Designing an antibody Fv against a PqqD family protein

The target was a PqqD family protein from a Gemmatimonadota bacterium: MPGETTYTIPDEVLTAQLEGEAVLLDLQTKRYYRLNATAARIWKGVEDRLEPNQIVSALMEEFTVAQTTAQAETERTLRDLRARGLLT

The starting binder was this antibody Fv: VH: EVKLLESGPGLVQPSQTLSLTCTVSGFSVTSAQISWVRQPPGKGLEWIAAIEILGYKLYNSALKSRLSINRDTSKSQVFLKMNSLQTEDTAIYFCTRMAPKYKPDYWGPGTMVTVSS VL: DIQMTQSPPSLSASLGDKVTITCQASQDINKYLAWYQQKPGKAPRQLIRYASKLELGTPSRFSGSGSGRDFSFSISNVASEDIASYYCLQYYDVSTFGAGTKLEIK

This is the structural model for those sequences.
Amino acid sequence: MPGETTYTIPDEVLTAQLEGEAVLLDLQTKRYYRLNATAARIWKGVEDRLEPNQIVSALMEEFTVAQTTAQAETERTLRDLRARGLLT
Amino acid sequence: EVKLLESGPGLVQPSQTLSLTCTVSGFSVTSAQISWVRQPPGKGLEWIAAIEILGYKLYNSALKSRLSINRDTSKSQVFLKMNSLQTEDTAIYFCTRMAPKYKPDYWGPGTMVTVSS
Amino acid sequence: DIQMTQSPPSLSASLGDKVTITCQASQDINKYLAWYQQKPGKAPRQLIRYASKLELGTPSRFSGSGSGRDFSFSISNVASEDIASYYCLQYYDVSTFGAGTKLEIK
Repeated sequence: MPGETTYTIPDEVLTAQLEGEAVLLDLQTKRYYRLNATAARIWKGVEDRLEPNQIVSALMEEFTVAQTTAQAETERTLRDLRARGLLT
Repeated sequence: EVKLLESGPGLVQPSQTLSLTCTVSGFSVTSAQISWVRQPPGKGLEWIAAIEILGYKLYNSALKSRLSINRDTSKSQVFLKMNSLQTEDTAIYFCTRMAPKYKPDYWGPGTMVTVSS
Repeated sequence: DIQMTQSPPSLSASLGDKVTITCQASQDINKYLAWYQQKPGKAPRQLIRYASKLELGTPSRFSGSGSGRDFSFSISNVASEDIASYYCLQYYDVSTFGAGTKLEIK
């Protein structure tokens, strides 16, 4: 079910928005992570509790990229963020 | 001022490889999708390939096995290669830009490629 | 690839008429459809993006509508400068053009 696939940002991860990009601070590890424009939009989608397919649509509109590109980039970015402990 | 300009060989023989260059100015080649579109004489438009802002490559499925698209950001150029040319590949070849939201598209003037013995 | 069925292939109109061109996609493409005008001997020009959003410089007598699989393009108050071929393009996935519609003024 679409509503069953959600990601959660841990409380210790702080976000600063910087004109279409973002910086994440993980207070537990004391690490900074820079997100380029597409990663920042994906992150914003997670903050807004969008489903992955809604995030894909947002990328297609803002960046004028094909659906397959937006899907691949969303999947890669969410996987990477989870692997780094920035999503649960 | 945004400009795109195609360059290519004009006349080529069947079975040869076509190499086309799109030289852009007035924008970064990574800030928009750059596509190649062809038009055989007297016929409609056929989209053939694109390179997207993230570097992903898209190809017309009927032509994909013969196509390669690449870009060189330092030279502000996008390249199209098409191997195993046939006479049906005779067309005007355009490069074009579809930029993100609310920015206009731009087209080069096109370059004629004739595939003939 | 997604096929685009465009009709009619040609169209003859009087000045001041309203004309309508349609495109049907072989699958749901949401609103990721653009309309292009090509005057004889010239490169094409995008008039409409996202099914209904007029590009900068497109006269307001041009309009587009639709979503999913069925899309329409209309010219109200047809003028002599509208003599051209018109194409739809889907850009939901690997892009494809419709076959085109040639507009003539009688």

The site centered on a short target loop, Thr64 to Ala66, and the helices flanking it. Binder residues carry H: for the heavy chain or L: for the light, target residues have no prefix, and numbering is sequential along each chain.

At the start, H:Glu52 hydrogen-bonded to Thr69 and the backbone of Ala66, while H:Ile53, H:Leu54, H:Tyr56 and H:Leu58 together covered Thr38, Phe63, Ala66, Thr69 and Glu73. H:Met98 rested on Thr64, and L:Tyr32, L:Tyr92 and L:Asp93 between them met Met60, Gln67 and Thr68. All structures and binding effects here were predicted by a model, and experiments might show otherwise.

1. H:p.Ile53Val/L:p.Tyr92His was predicted to diminish binding relative to the start, which remained the running best. H:Ile53 had rested against Phe63, while L:Tyr92 had lain on Met60 and Gln67, with a backbone hydrogen bond to the latter. The mutant could not be placed reliably on the target. Both replacements were smaller, so lost packing was a plausible cause, though neither edit could be singled out.

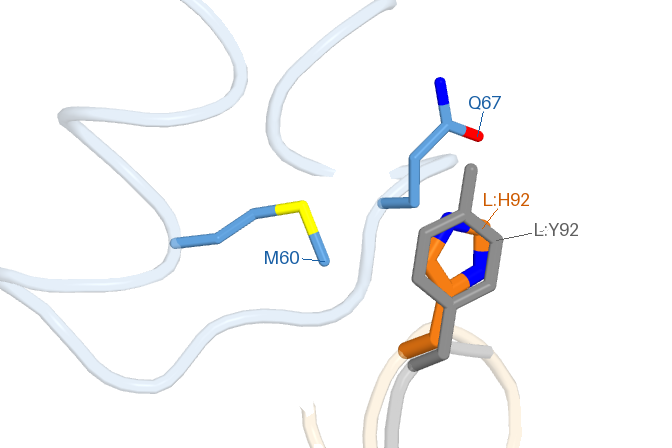
L:p.Tyr92His is shown with the old side chain in gray, the new one in orange, and target residues Met60 and Gln67 in blue. These views use one predicted model apiece and draw its polar contacts as dashes; the discussion ignores those that don't recur across predictions.

2. H:p.Ala99Pro/L:p.Tyr92Trp was predicted to be harmless but no real gain, and it was not carried forward. L:Trp92 reproduced the tyrosine's contacts with Met60 and Gln67, suggesting that another large aromatic ring could serve there. H:Pro99 made a backbone hydrogen bond to Thr64, which alanine had only grazed, while H:Leu58 lost its contact with Ala66.

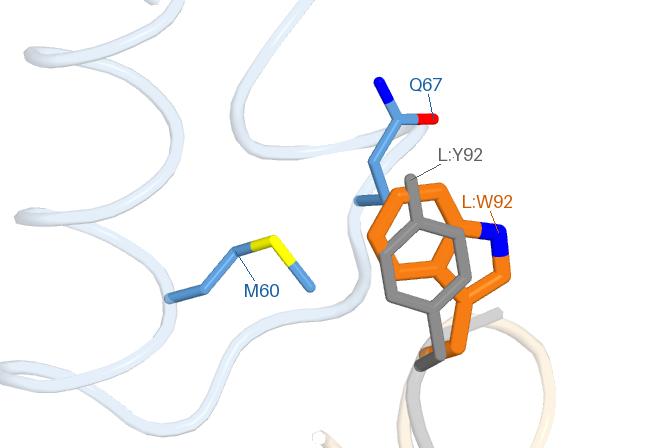
L:p.Tyr92Trp is shown beside target residues Met60 and Gln67.

3. H:p.Glu52Ser/L:p.Tyr50Leu/L:p.Tyr92Ile was computed to be strongly unfavorable, leaving the start in place. No dependable pose emerged. Serine was probably too short to replace H:Glu52, which had packed against Val65 and Thr69 besides making its two hydrogen bonds. The mutant also lost the ring of L:Tyr92 over Met60 and Gln67, and that of L:Tyr50, which had only brushed Glu61.

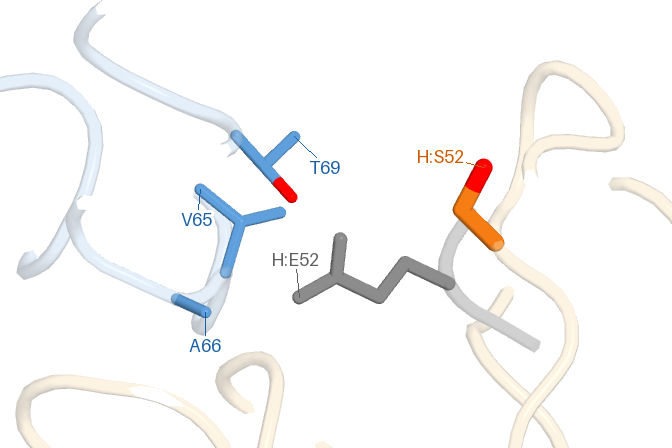
H:p.Glu52Ser is laid onto the earlier design's pose, near target residues Val65, Ala66 and Thr69.

4. H:p.Pro104Asn/L:p.Tyr32Phe was predicted to boost binding, and this mutant became the running best. Where L:Tyr32 had packed against Met60 alone, L:Phe32 reached Ser57, Met60 and Glu61, so shedding the hydroxyl may have let the ring settle along the helix. Elsewhere, H:Lys101 gained contact with Glu62, and L:Lys53 formed a salt bridge with Glu61. Neither H:Pro104 nor H:Asn104 touched the target steadily, but an indirect effect through loop shape remained possible.

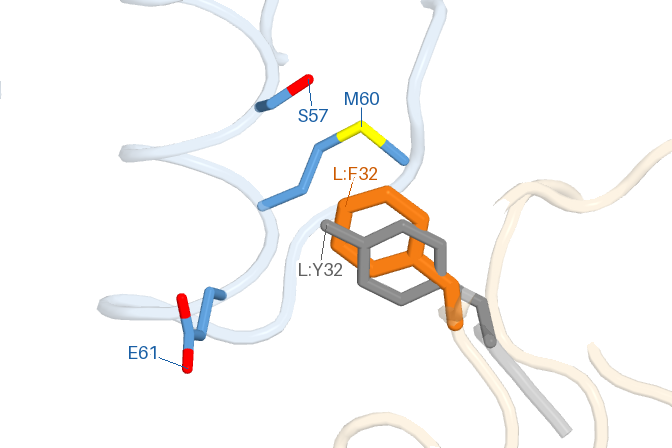
L:p.Tyr32Phe is shown with target residues Ser57, Met60 and Glu61.

5. With H:p.Ile53Thr/L:p.Tyr92Asp, binding was predicted to diminish sharply, and the running best stood. The mutant had no trustworthy pose. A polar threonine replaced the isoleucine on Phe63, and a small carboxylate replaced the ring over Met60 and Gln67. Both edits probably sacrificed nonpolar packing, and added negative charge may have been unwelcome beside a methionine.

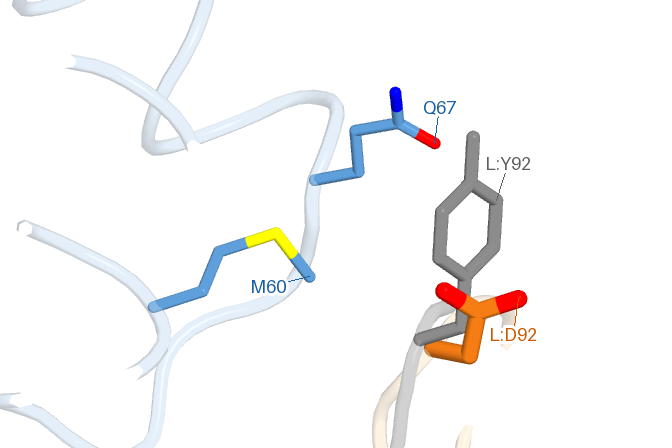
L:p.Tyr92Asp is shown next to target residues Met60 and Gln67.

6. H:p.Leu54Lys/L:p.Asn30Arg was predicted to be very harmful and was dropped. H:Leu54 had packed against Thr38 and Glu73, whereas L:Asn30 had hardly reached Ser57. Lysine might have seemed a natural partner for Glu73, yet no convincing complex formed. Perhaps leucine's branched, nonpolar shape mattered more than charge pairing, although the long arginine could also have been responsible.

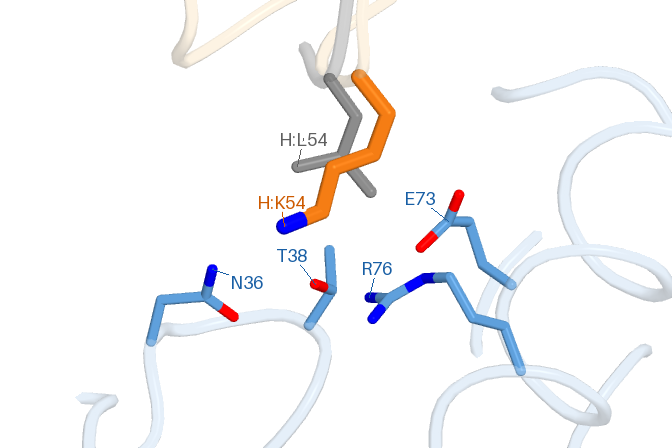
H:p.Leu54Lys is shown among target residues Asn36, Thr38, Glu73 and Arg76.

7. H:p.Ala99Gly/H:p.Tyr102Asp was computed to be favorable, and both edits joined the running best. By this stage H:Ala99 had a backbone hydrogen bond to Thr64, and glycine kept it. Neither H:Tyr102 nor H:Asp102 had a steady partner on the target. The contacts did not explain the gain.

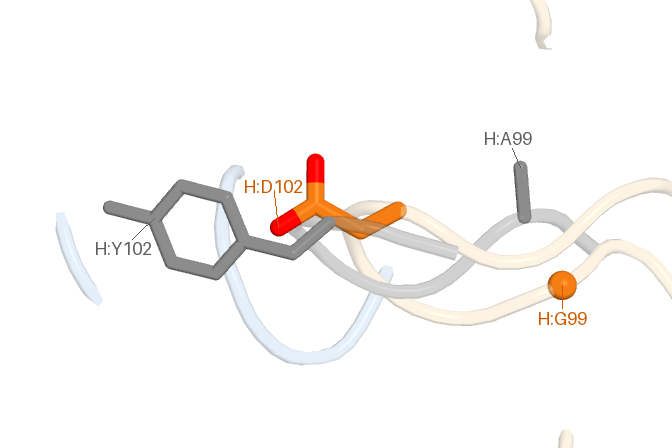
H:p.Ala99Gly/H:p.Tyr102Asp is shown with no target residue close enough to be drawn.

8. H:p.Leu58Phe/H:p.Pro100Asp was predicted to diminish binding greatly, so neither edit was kept. H:Leu58 had sat on Ala66, and H:Pro100 had lightly touched Glu62 and Thr64. Without a reliable pose, the cause could only be inferred. Aspartate may have been repelled by Glu62, or losing proline may have loosened CDR-H3, and the added bulk of H:Phe58 could not be ruled out.

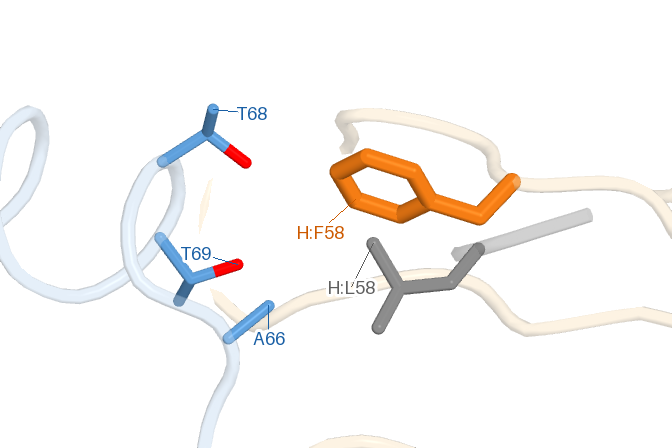
H:p.Leu58Phe is shown near target residues Ala66, Thr68 and Thr69.

9. H:p.Ile53Thr/H:p.Tyr56Ile was computed to be highly unfavorable, and the running best was unchanged. H:Tyr56 had lain across Thr69 and Glu73 and hydrogen-bonded to that glutamate. Isoleucine offered neither a flat ring nor a hydroxyl, while threonine again put a polar group where H:Ile53 had met Phe63. Either loss might explain why the mutant found no clear placement.

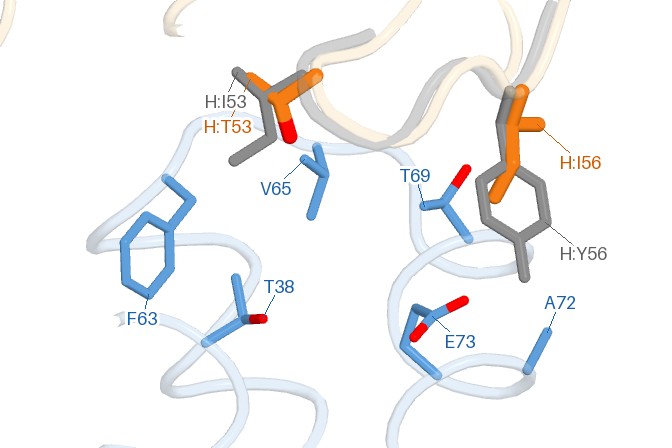
H:p.Ile53Thr/H:p.Tyr56Ile is laid onto the earlier design's pose, with target residues including Phe63, Thr69 and Glu73.

10. H:p.Met98Phe/L:p.Asn30Gln/L:p.Val94Ala was predicted to be helpful, giving a new running best. H:Phe98 rested on Thr64 as methionine had. L:Gln30, one methylene longer than asparagine, turned a glancing contact with Ser57 into a hydrogen bond, while L:Ala94, like the valine, made no steady contact. The gain came despite the loss of hydrogen bonds from the backbones of H:Gly99 to Thr64 and H:Lys101 to Glu62, and of the salt bridge between L:Lys53 and Glu61. The new bond or the more rigid ring may have compensated, but neither was tested alone.

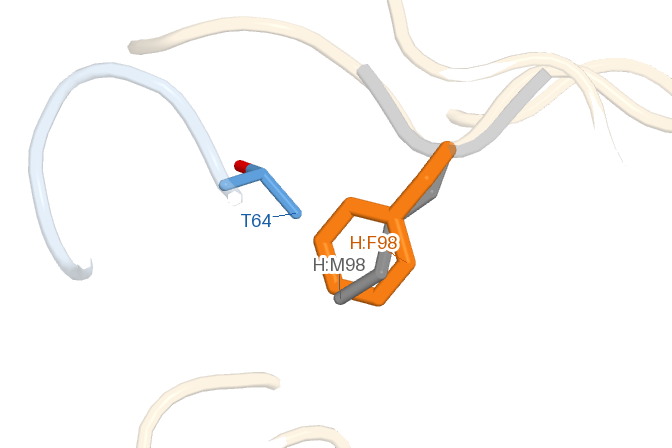
H:p.Met98Phe is shown with target residue Thr64.

11. For H:p.Tyr56Leu/L:p.Phe32Leu, the computed effect was very unfavorable, and the edits were discarded. H:Tyr56 had been covering Thr69, Ala72 and Glu73, still with its hydrogen bond, and L:Phe32 had been lying on Met60 and Glu61. No credible pose was found with the two leucines. Nonpolar character alone therefore seemed insufficient for at least one of these aromatic positions.

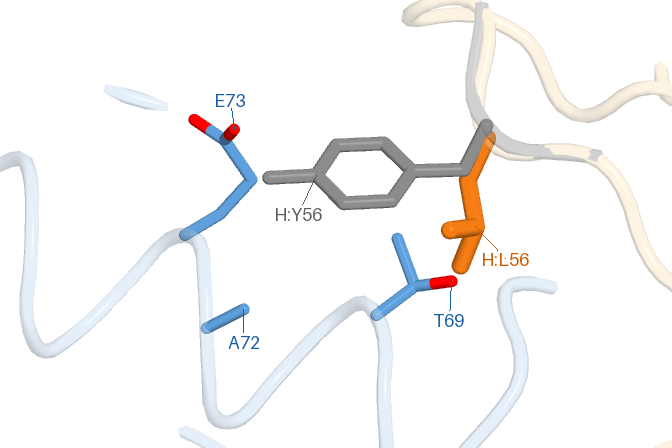
H:p.Tyr56Leu is laid onto the earlier design's pose, beside target residues Thr69, Ala72 and Glu73.

12. H:p.Phe98Leu/L:p.Phe32Asp was predicted to be severely harmful, and the running best held. The edits removed one ring from Thr64 and another from Met60 and Glu61, and the mutant's position on the target was left uncertain. Since H:Met98 had served earlier without a ring, the likelier culprit was L:Asp32, which would bring negative charge toward Glu61. The paired edits left that unproven.

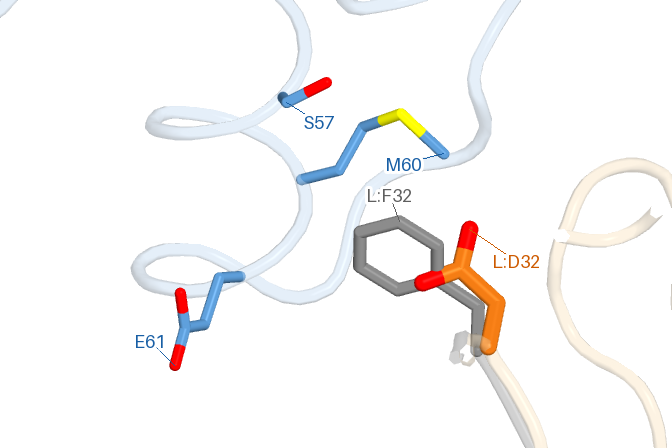
L:p.Phe32Asp is laid onto the earlier design's pose, with target residues Ser57, Met60 and Glu61.

13. H:p.Gln33Gly/L:p.Glu55Met was predicted to boost binding and was carried forward. H:Gln33 had hydrogen-bonded to the backbone of Thr64, whereas glycine made no steady contact. However, H:Leu54 now reached Val65 and Thr69, and H:Pro100 packed against Phe63, so removing a side chain may have let the neighboring loops fit more closely. Neither L:Glu55 nor L:Met55 engaged the target steadily, though one less negative charge could have helped against this acidic site.

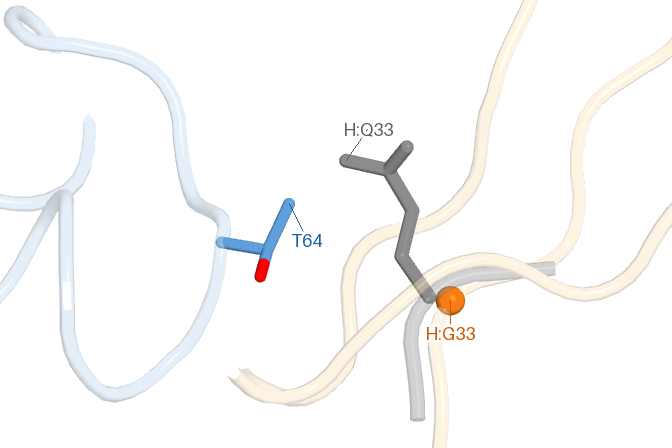
H:p.Gln33Gly is shown near target residue Thr64.

14. H:p.Ile53Phe/L:p.Tyr50Asn was computed to be unfavorable and was not adopted. H:Phe53 kept the contact with Phe63 and added Thr38 and Val65, but H:Leu54 lost Thr38, Val65 and Thr69, as though the larger ring had crowded it out. L:Asn50 exchanged the tyrosine's packing against Glu61 for a hydrogen bond. The new contacts apparently failed to repay the ones given up.

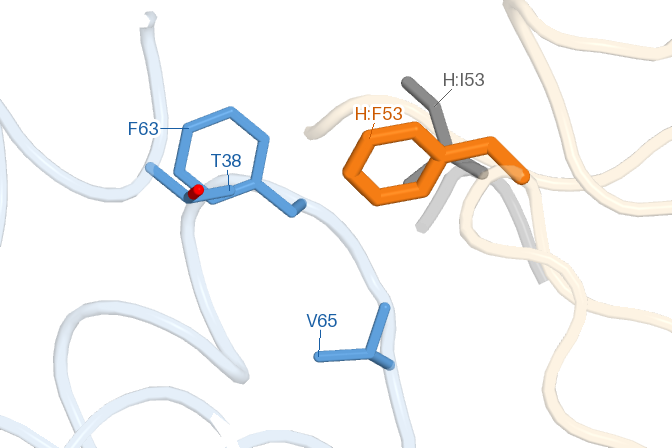
H:p.Ile53Phe is shown among target residues Thr38, Phe63 and Val65.

15. H:p.Leu58Phe/H:p.Pro100Tyr/L:p.Asp93Ala was predicted to diminish binding by a wide margin, and the running best stayed. H:Phe58 still sat on Ala66, but H:Tyr100 packed against Thr64 where proline had met Phe63. L:Ala93 lost the aspartate's hydrogen bond to Thr68 and only skimmed Ala66. H:Leu54 also let go of Val65 and Thr69, and H:Tyr56 of Ala72. These scattered losses probably outweighed a regained salt bridge between L:Lys53 and Glu61.

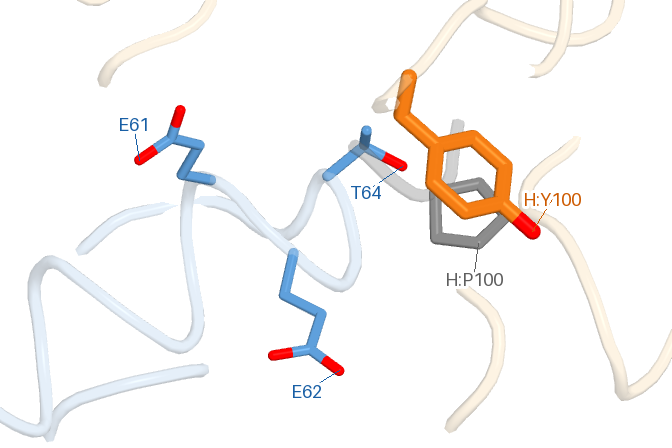
H:p.Pro100Tyr is shown with target residues Glu61, Glu62 and Thr64, with the old binder laid onto the new pose.

The overall best was mutant 13, which combined the edits of mutants 4, 7, 10 and 13: VH: EVKLLESGPGLVQPSQTLSLTCTVSGFSVTSAGISWVRQPPGKGLEWIAAIEILGYKLYNSALKSRLSINRDTSKSQVFLKMNSLQTEDTAIYFCTRFGPKDKNDYWGPGTMVTVSS VL: DIQMTQSPPSLSASLGDKVTITCQASQDIQKFLAWYQQKPGKAPRQLIRYASKLMLGTPSRFSGSGSGRDFSFSISNVASEDIASYYCLQYYDASTFGAGTKLEIK

It was predicted to bind far better than the start, and its interface was modelled with confidence.

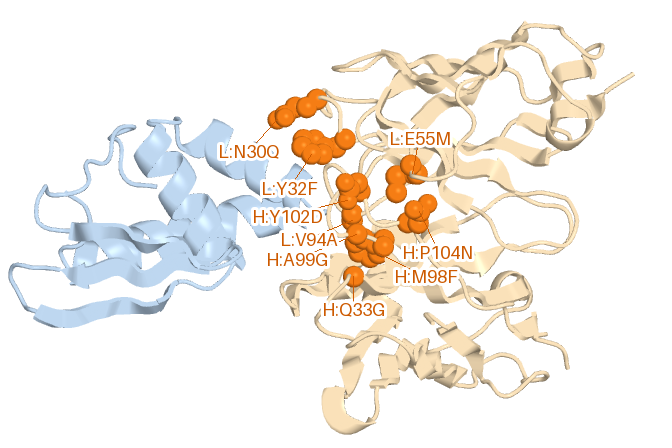
The whole final complex is shown with the target in pale blue, the binder in pale orange and the side chains that differ from the start as orange spheres.

For this target, the predictions favored keeping CDR-H2 intact: H:Glu52 for hydrogen bonds to Ala66 and Thr69, aliphatic H:Ile53, H:Leu54 and H:Leu58 for packing around Phe63, Val65 and Ala66, and H:Tyr56 with its ring and hydroxyl by Glu73. They favored aromatic rings at L:Phe32 and L:Tyr92 over Met60, with tryptophan tolerated at the latter, and polar partners for Ser57 and Thr68 in L:Gln30 and L:Asp93. In the best model, H:Phe98 and L:Tyr91 lay on Thr64, H:Pro100 on Phe63 and L:Tyr50 on Glu61, while H:Gly33 seemed to leave useful room. Positive charges met the acidic helix, with L:Arg49 bridging to Glu61 and H:Lys101 to Glu62.

The predictions disfavored replacing those contact rings with smaller side chains, putting polar or charged groups at the nonpolar packing positions, and adding bulk that displaced a neighbor. Because every mutant carried several edits, these preferences were firmer as a pattern than at any single position.